User: The target is the hemerythrin-like domain-containing protein from Kitasatospora.

Target sequence: MATEQGLDLLEQLTTDHEVLRVRFSELAGLPLGDPRRDRLASLTADTLVRHLAAEDEYLYPLARDGRPPHDDAVAHGLQTHTALYGLVRELETTAAGSTEFDRLLARLIEEATGHFGLEEAQLFPTVRANAAPPRLTVLGEQARETERTASPHPGPAGPHESLPPDDLVAPELTWHERMHRLFRFGDTREN

Starting minibinder: MSKQERIARLIKRIKEIARENPEIGRYFMGPDDPDPAAAKDLPPEPLEEMLRVYQEIIDLLRED

Predicted starting complex, target first:
């Protein structure tokens, strides 16, 4: 029998968030001007855009139809997607290694981190409660396909101003950042 | 097992270790921001497993 038991939609999206948080932590640990930083930033932005495309297609329609409705959280999340797409577009046209690139990258990381936290707290539980498990399994496959095939370059929606940050979770020190700091500390340890 | 499933399993293992070892859970997932040097006070065997699991996640991400 086929054993292609891929992650369901929410497991896939949660794993995407965790991967992106790992990459954010790696970026924070690389010095300005390091070519690895520029390359990782590009890969991270590409991954983010493809992940957001899968959320636009599969998560948000489910959350919008859910009971009880979470219309404010859905609207806020989609507005945050627009802001994140805008930040990626600005990064694509900003010279790597410039002060402006660094500010845009830091803003992207901040906005994405807060956004993932809100989705996990407010949208994922509602979708889990309302969607049948086999449906989530099918949507997980579709999300992975969208992530593989979506353009990493954001669409024509221009950058609007970011949503007010009052809904950003205060930057929690994620376990990813603490793990990465300790990982680097061990690398510099004397024998 | 797919790459994404492997990463998900590894992340789950990190969270399990943090749950099983309250000192490690507080260090990584608590509200404080500890200095990396404070890690020497954590239980060494579970901490070493957690770091090996994290390295495996990094290695998988680099296979792209």
């Amino acid at each position: 029998m086929a054993t292609e038991q891929g992650l369901d939609l929410l497991e896939q999206l949660t794993t995407d968030h965790e991967v992106l948080r790992v990459r954010f932590s790696e970026l924070a640990g690389l010095p300005l001007g390091d070519p690895r930083r520029d390359r990782l930033a590009s890969l991270t932005a590409d991954t983010l855009v493809r992940h957001l495309a899968a959320e636009d297609e599969y998560l948000y329609p489910l959350a919008r139809d859910g009971r009880p409705p979470h219309d404010d959280a859905v609207a806020h999340g989609l507005q945050t997607h627009t802001a994140l797409y805008g930040l990626v577009r600005e990064l694509e046209t900003t010279a790597a290694g410039s002060t402006e690139f660094d500010r845009l990258l830091a803003r992207l990381i901040e906005e994405a981190t807060g956004h993932f936290g809100l989705e996990e707290a407010q949208l994922f539980p509602t979708v889990r409660a309302n969607a049948a498990p086999p449906r989530l399994t099918v949507l997980g496959e579709q999300a992975r396909e969208t992530e593989r095939t979506a353009s990493p370059h954001p669409g024509p929606a221009g950058p609007h101003e970011s949503l007010p940050p009052d809904d950003l979770v205060a930057p929690e020190l994620t376990w990813h950042e603490r793990m990465h700091r300790l990982f680097r500390f061990g690398d510099t340890r004397e024998n | 097992m797919s790459k994404q499933e492997r990463i998900a399993r590894l992340i789950k293992r990190i969270k399990e270790i943090a749950r099983e070892n309250p000192e490690i859970g507080r260090y990584f997932m608590g509200p404080d921001d500890p200095d990396p040097a404070a890690a020497k006070d954590l239980p060494p065997e579970p901490l070493e497993e957690m770091l090996r699991v994290y390295q495996e996640i990094i290695d998988l991400l680099r296979e792209d």

Advisor: All structures and binding outcomes here are computed, not measured.

User: Do the binder changes M29F and I58L impair binding?

Advisor: No, they improve predicted binding, giving the new working design. In helix 2, F29 rests against target W175 as methionine did. In helix 4, L58 keeps target E26 and also reaches F183, while binder Y27 gains target L182. The added hydrophobic contact may help, though neither change is isolated.

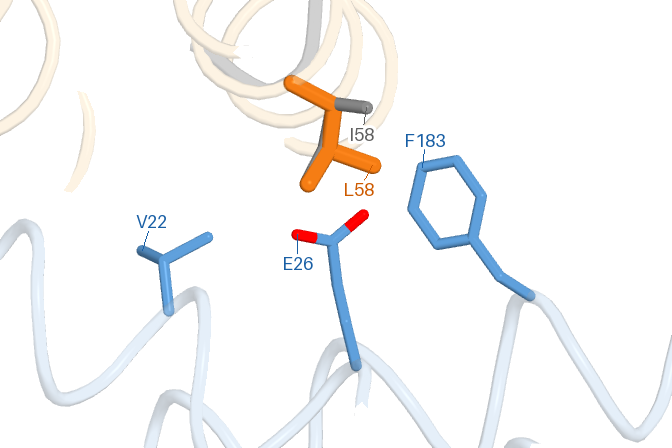
I58L, with the old side chain gray, the new one orange, and target V22, E26 and F183 blue. Only one of the repeated predictions is pictured each time, with dashes for its possible hydrogen bonds; some don't hold up in repeat predictions, and the text doesn't count them.

User: Does the I11F mutant hold on more tightly?

Advisor: Seemingly yes, so the change stays. In helix 1, isoleucine lay against target E18, while phenylalanine also reaches V19, V22 and W175. Covering this hydrophobic patch probably outweighs binder I7 losing V19.

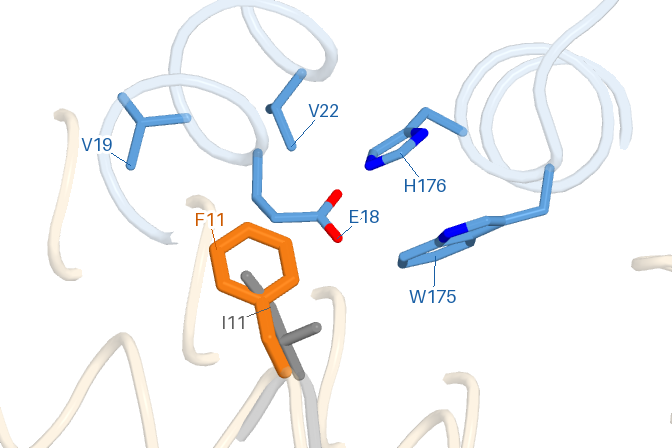
I11F beside target E18, V19, V22 and W175.

User: How does A8M with Y54V compare with the working design?

Advisor: It probably underperforms badly and is dropped. A8 sat against target L7 and T15. In helix 4, Y54 spanned target V22, W175, M179 and F183 and hydrogen-bonded to H180. Valine lacks that reach and the hydroxyl, but the mutant has no reliable placement, so the cause is uncertain.

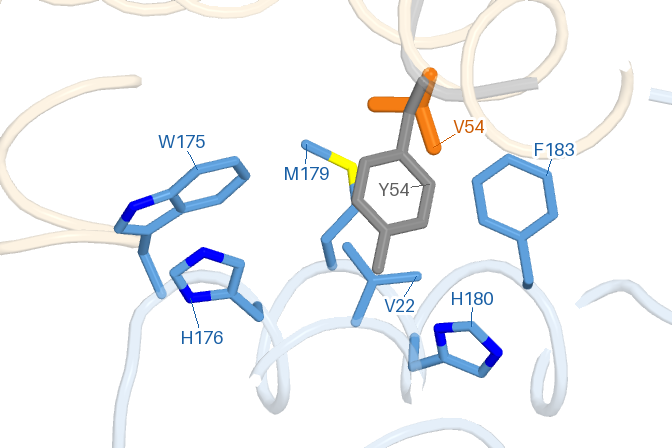
Y54V overlaid on the earlier pose, near target V22, W175, M179 and H180.

User: Do F28W and F29V disrupt association?

Advisor: Yes, predicted association suffers severely, so neither stays. W28 retains phenylalanine's contacts with target R178, M179 and L182 and adds W175. However, the smaller V29 loses W175, as does binder Y54, suggesting less favorable packing around that tryptophan.

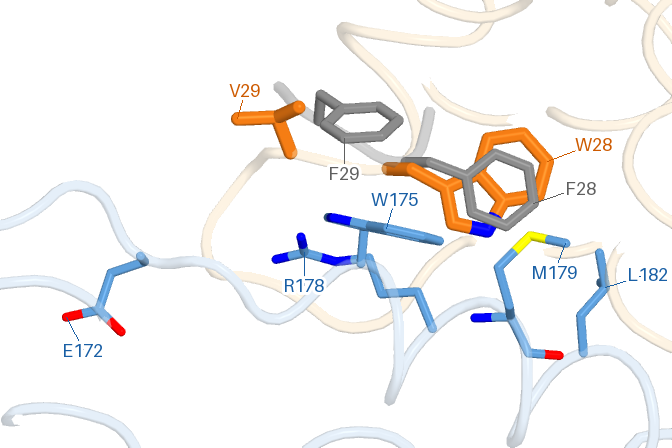
F28W and F29V near target W175, R178, M179 and L182.

User: Do F29M and A37K impair binding?

Advisor: No, predicted binding is left about the same, and the working design stands. M29 covers target W175 as phenylalanine did, so either seems adequate. In helix 3, K37 gives up alanine's contact with target F185 at no evident net cost.

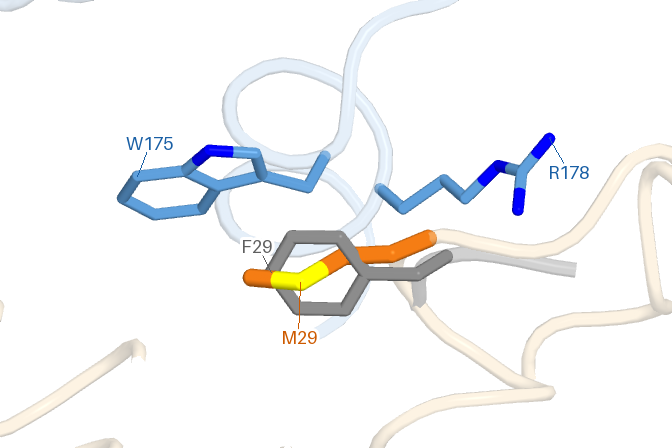
F29M beside target W175 and R178.

User: Does the mutant with Q4E and F11Y grip more tightly?

Advisor: Seemingly not; its modelled grip loosens greatly, and it is discarded. Q4 only grazed target L7, Q12 and T15, whereas F11 covered the hydrophobic patch. Burying a hydroxyl there could be costly, as could a new charge at position 4, but no dependable complex emerges to settle it.

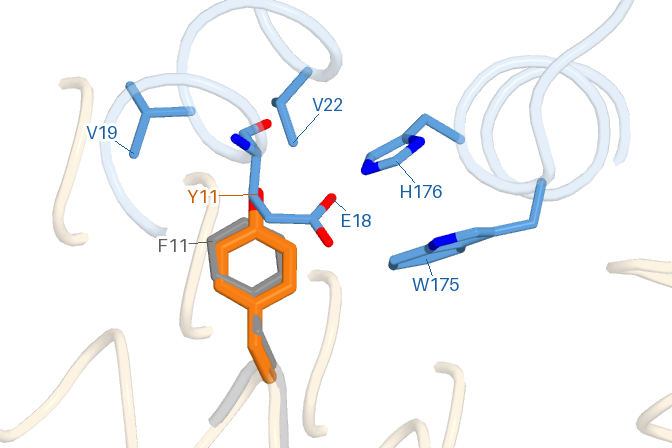
F11Y overlaid on the earlier pose, near target E18, V19, V22 and W175.

User: How do Q4Y and D32E compare?

Advisor: They probably outperform the working design, and both are kept. Unlike glutamine, Y4 lies against target Q12, T15 and V19 and hydrogen-bonds to D16, including its backbone. Loop residue E32 preserves aspartate's backbone hydrogen bond to target R178, while binder D33 moves its salt bridge from R181 to R178. Tyrosine's ring and hydroxyl offer a plausible explanation, though E32 may contribute.

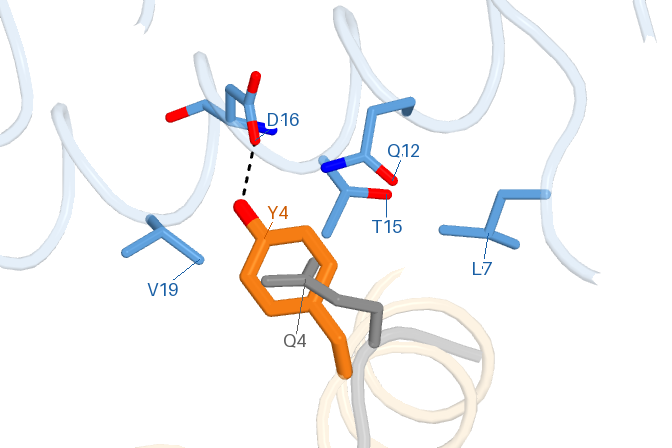
Q4Y beside target Q12, T15, D16 and V19.

User: Do F28L and Y54S disrupt association?

Advisor: Yes, predicted association is badly disrupted, and both are dropped. L28 keeps target R178 and M179 but loses L182. S54 merely brushes M179, surrendering tyrosine's broad packing and its hydrogen bond to H180. The smaller side chains probably leave hydrophobic surface uncovered.

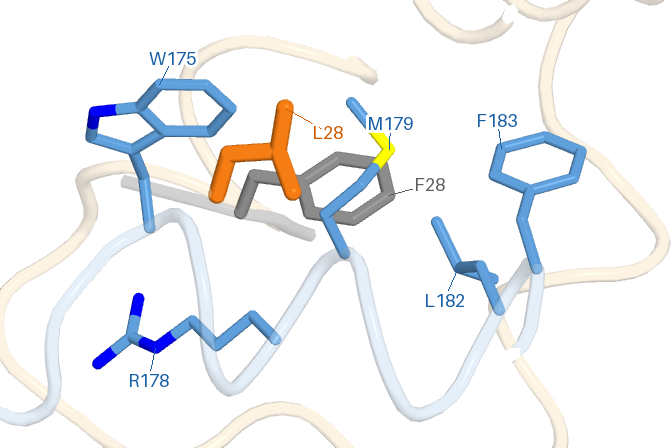
F28L near target R178, M179 and L182.

User: Do F11M and F29G impair binding?

Advisor: Yes, predicted binding is heavily impaired, so the working design stands. M11 keeps target E18 but loses V19, V22 and W175, and G29 hardly meets W175. Removing both rings from that tryptophan may be the problem, and glycine may also loosen helix 2.

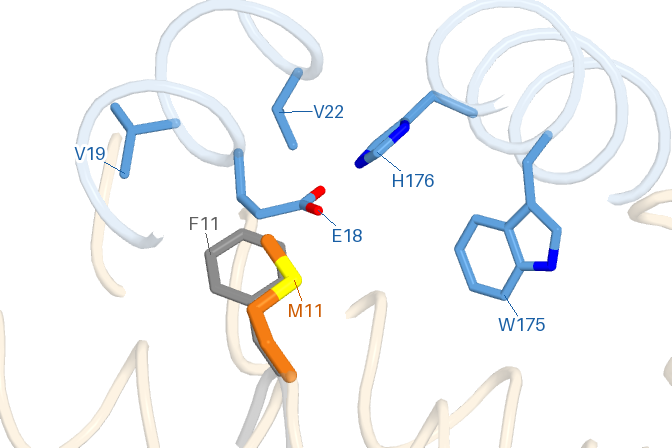
F11M near target E18, V19, V22 and W175.

User: Does the mutant with F11N and R26D hold on more tightly?

Advisor: Seemingly not; its predicted grip is far weaker, and it is set aside. Polar asparagine seems ill suited to the patch F11 covered, while R26, in helix 2, only skimmed target R178. With no trustworthy placement, neither change can be singled out.

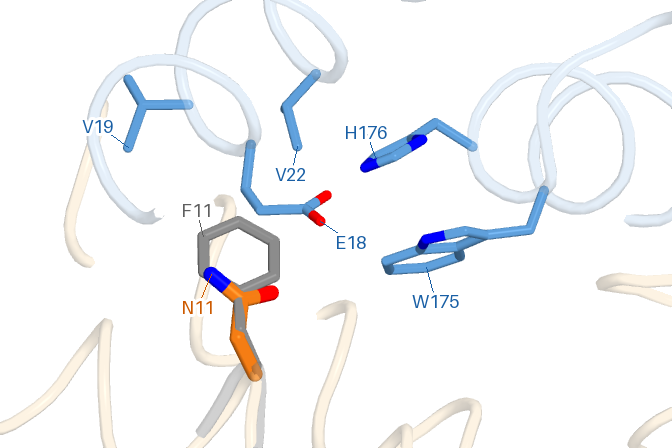
F11N overlaid on the earlier pose, near target V19, V22 and W175.

User: How do I14T, G30F and L61H compare with the working design?

Advisor: They probably underperform by a wide margin, and none stays. I14 touched target W175, L61 touched V19 and V22, and loop residue G30 hydrogen-bonded through its backbone to R178. More polar side chains could weaken that packing, and phenylalanine could strain the loop, but the mutant's position is too uncertain to tell.

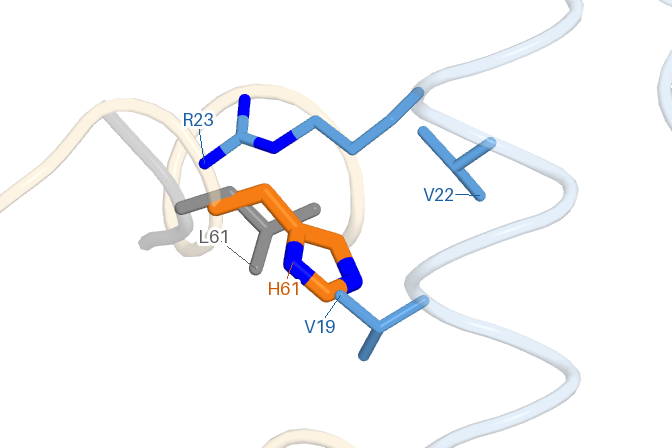
L61H overlaid on the earlier pose, near target V19, V22 and R23.

User: Do F11I, R26E and L51R disrupt association?

Advisor: No, predicted association is promoted, making this the working design. Restored I11 keeps only target E18, but binder I7 regains V19. E26, like arginine, just grazes target R178, though its charge is now complementary. In helix 4, R51 loses target M179 but still lies along F183 and F185, and aromatic rings can suit arginine. Binder L47 gains target L182 and Q55 gains F185, while Y4 loses its hydrogen bonds to D16. These mixed shifts do not clearly explain the gain.

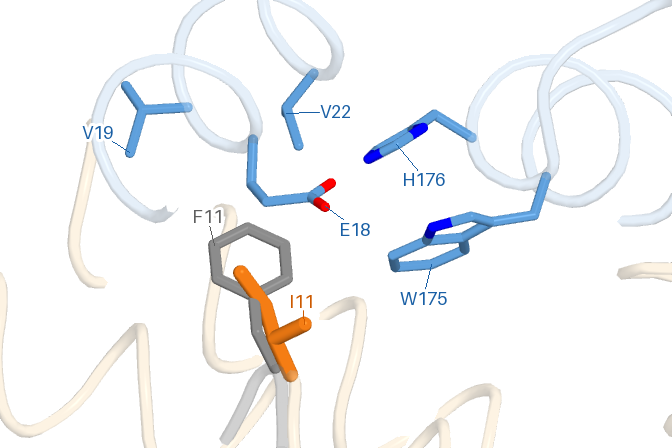
F11I near target E18, V19, V22 and W175.

User: Does P31G impair binding?

Advisor: No, predicted binding is essentially intact, and the working design keeps proline. Either residue at this loop position scarcely reaches target E172 and R178, which may explain the tolerance.

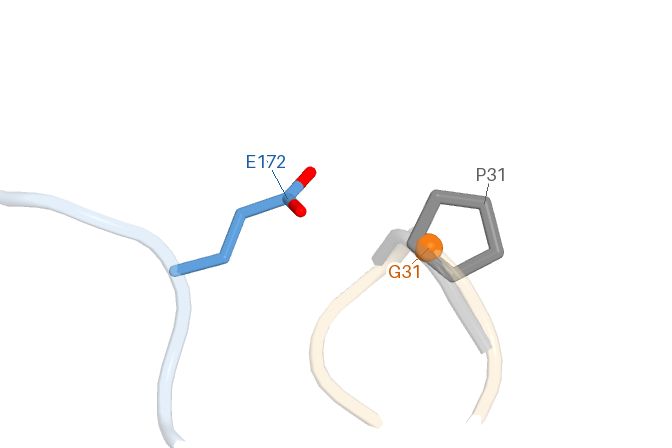
P31G near target E172.

User: Does the mutant with I11S, F28I and Y54M grip more tightly?

Advisor: Seemingly not; its modelled grip loosens sharply, and it is discarded. S11 nearly lets go of target E18, and I28 trades L182 for W175. M54 retains V22, M179 and F185 but loses W175 and the hydrogen bond to H180. Any of these losses could matter.

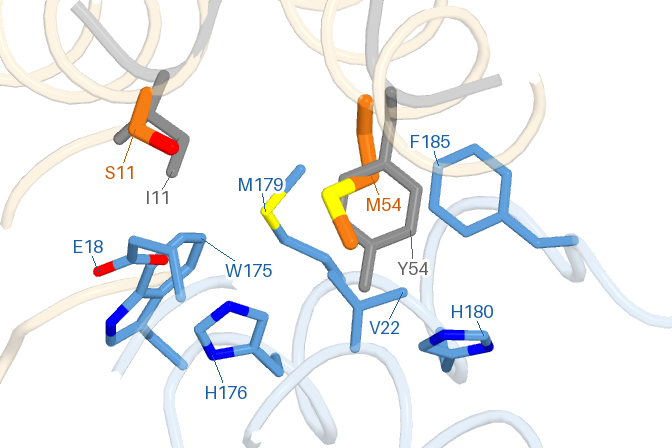
Y54M and I11S near target E18, V22, W175, M179 and H180.

User: How does F28W alone compare?

Advisor: It probably falls far short of the working design and is dropped. W28 keeps phenylalanine's contacts and adds target W175 and F183, while binder L47 loses L182. The contacts hardly explain so large a decline, though the bulkier ring may disturb neighboring packing. Touching more of the target need not mean fitting better.

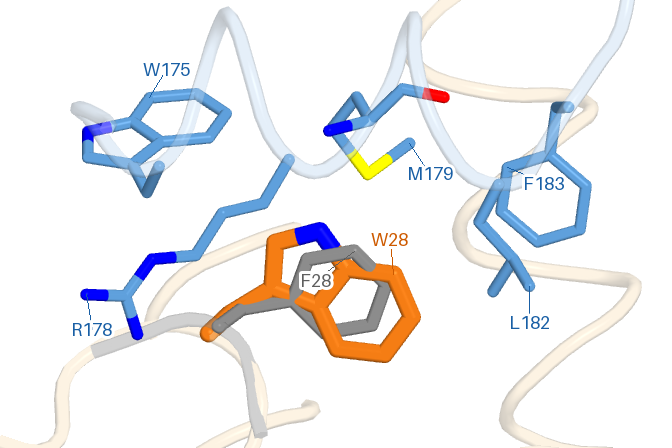
F28W near target W175, R178, M179, L182 and F183.

User: Which design is best overall?

Advisor: The one carrying Q4Y, R26E, M29F, D32E, L51R and I58L, with position 11 back to isoleucine. It is predicted to bind far better than the start, with a confidently modelled interface.

Final sequence: MSKYERIARLIKRIKEIARENPEIGEYFFGPEDPDPAAAKDLPPEPLEEMRRVYQEILDLLRED

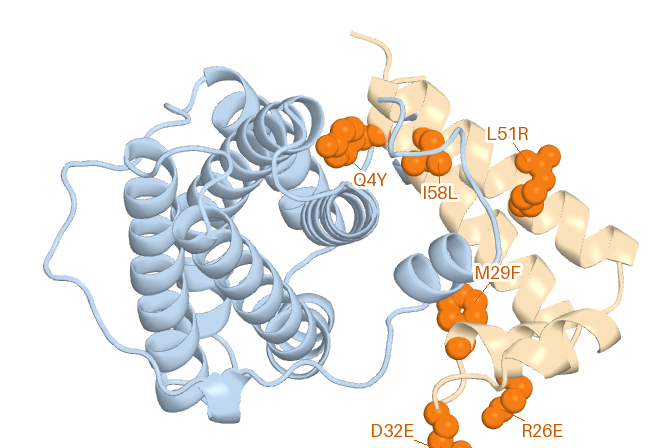
The final complex, with the target pale blue, the binder pale orange and side chains differing from the start as orange spheres.

User: What does this target want from a binder?

Advisor: The predictions favor hydrophobic cover over target V19, V22, W175, M179, L182, F183 and F185, edged with polar contacts. Binder F28 and Y54 appear central. Phenylalanine suits position 28, where tryptophan alone is damaging. Tyrosine at 54 combines broad packing with a hydrogen bond to target H180, and every replacement fares badly, although always alongside other changes.

Elsewhere on the binder, the favored designs carry phenylalanine or isoleucine at 11, phenylalanine or methionine at 29, and aliphatic residues at 14, 58 and 61. Y4 and R51 arrive in successful combinations. Binder K15 pairs with target E18, while D33 and the backbone at 27, 28, 30 and 32 hold target R178.

The predictions argue against enlarging F28 and, less directly, against shrinking F28 or Y54, polar residues at 11, and small ones at 29. Peripheral positions 31 and 37 look more forgiving.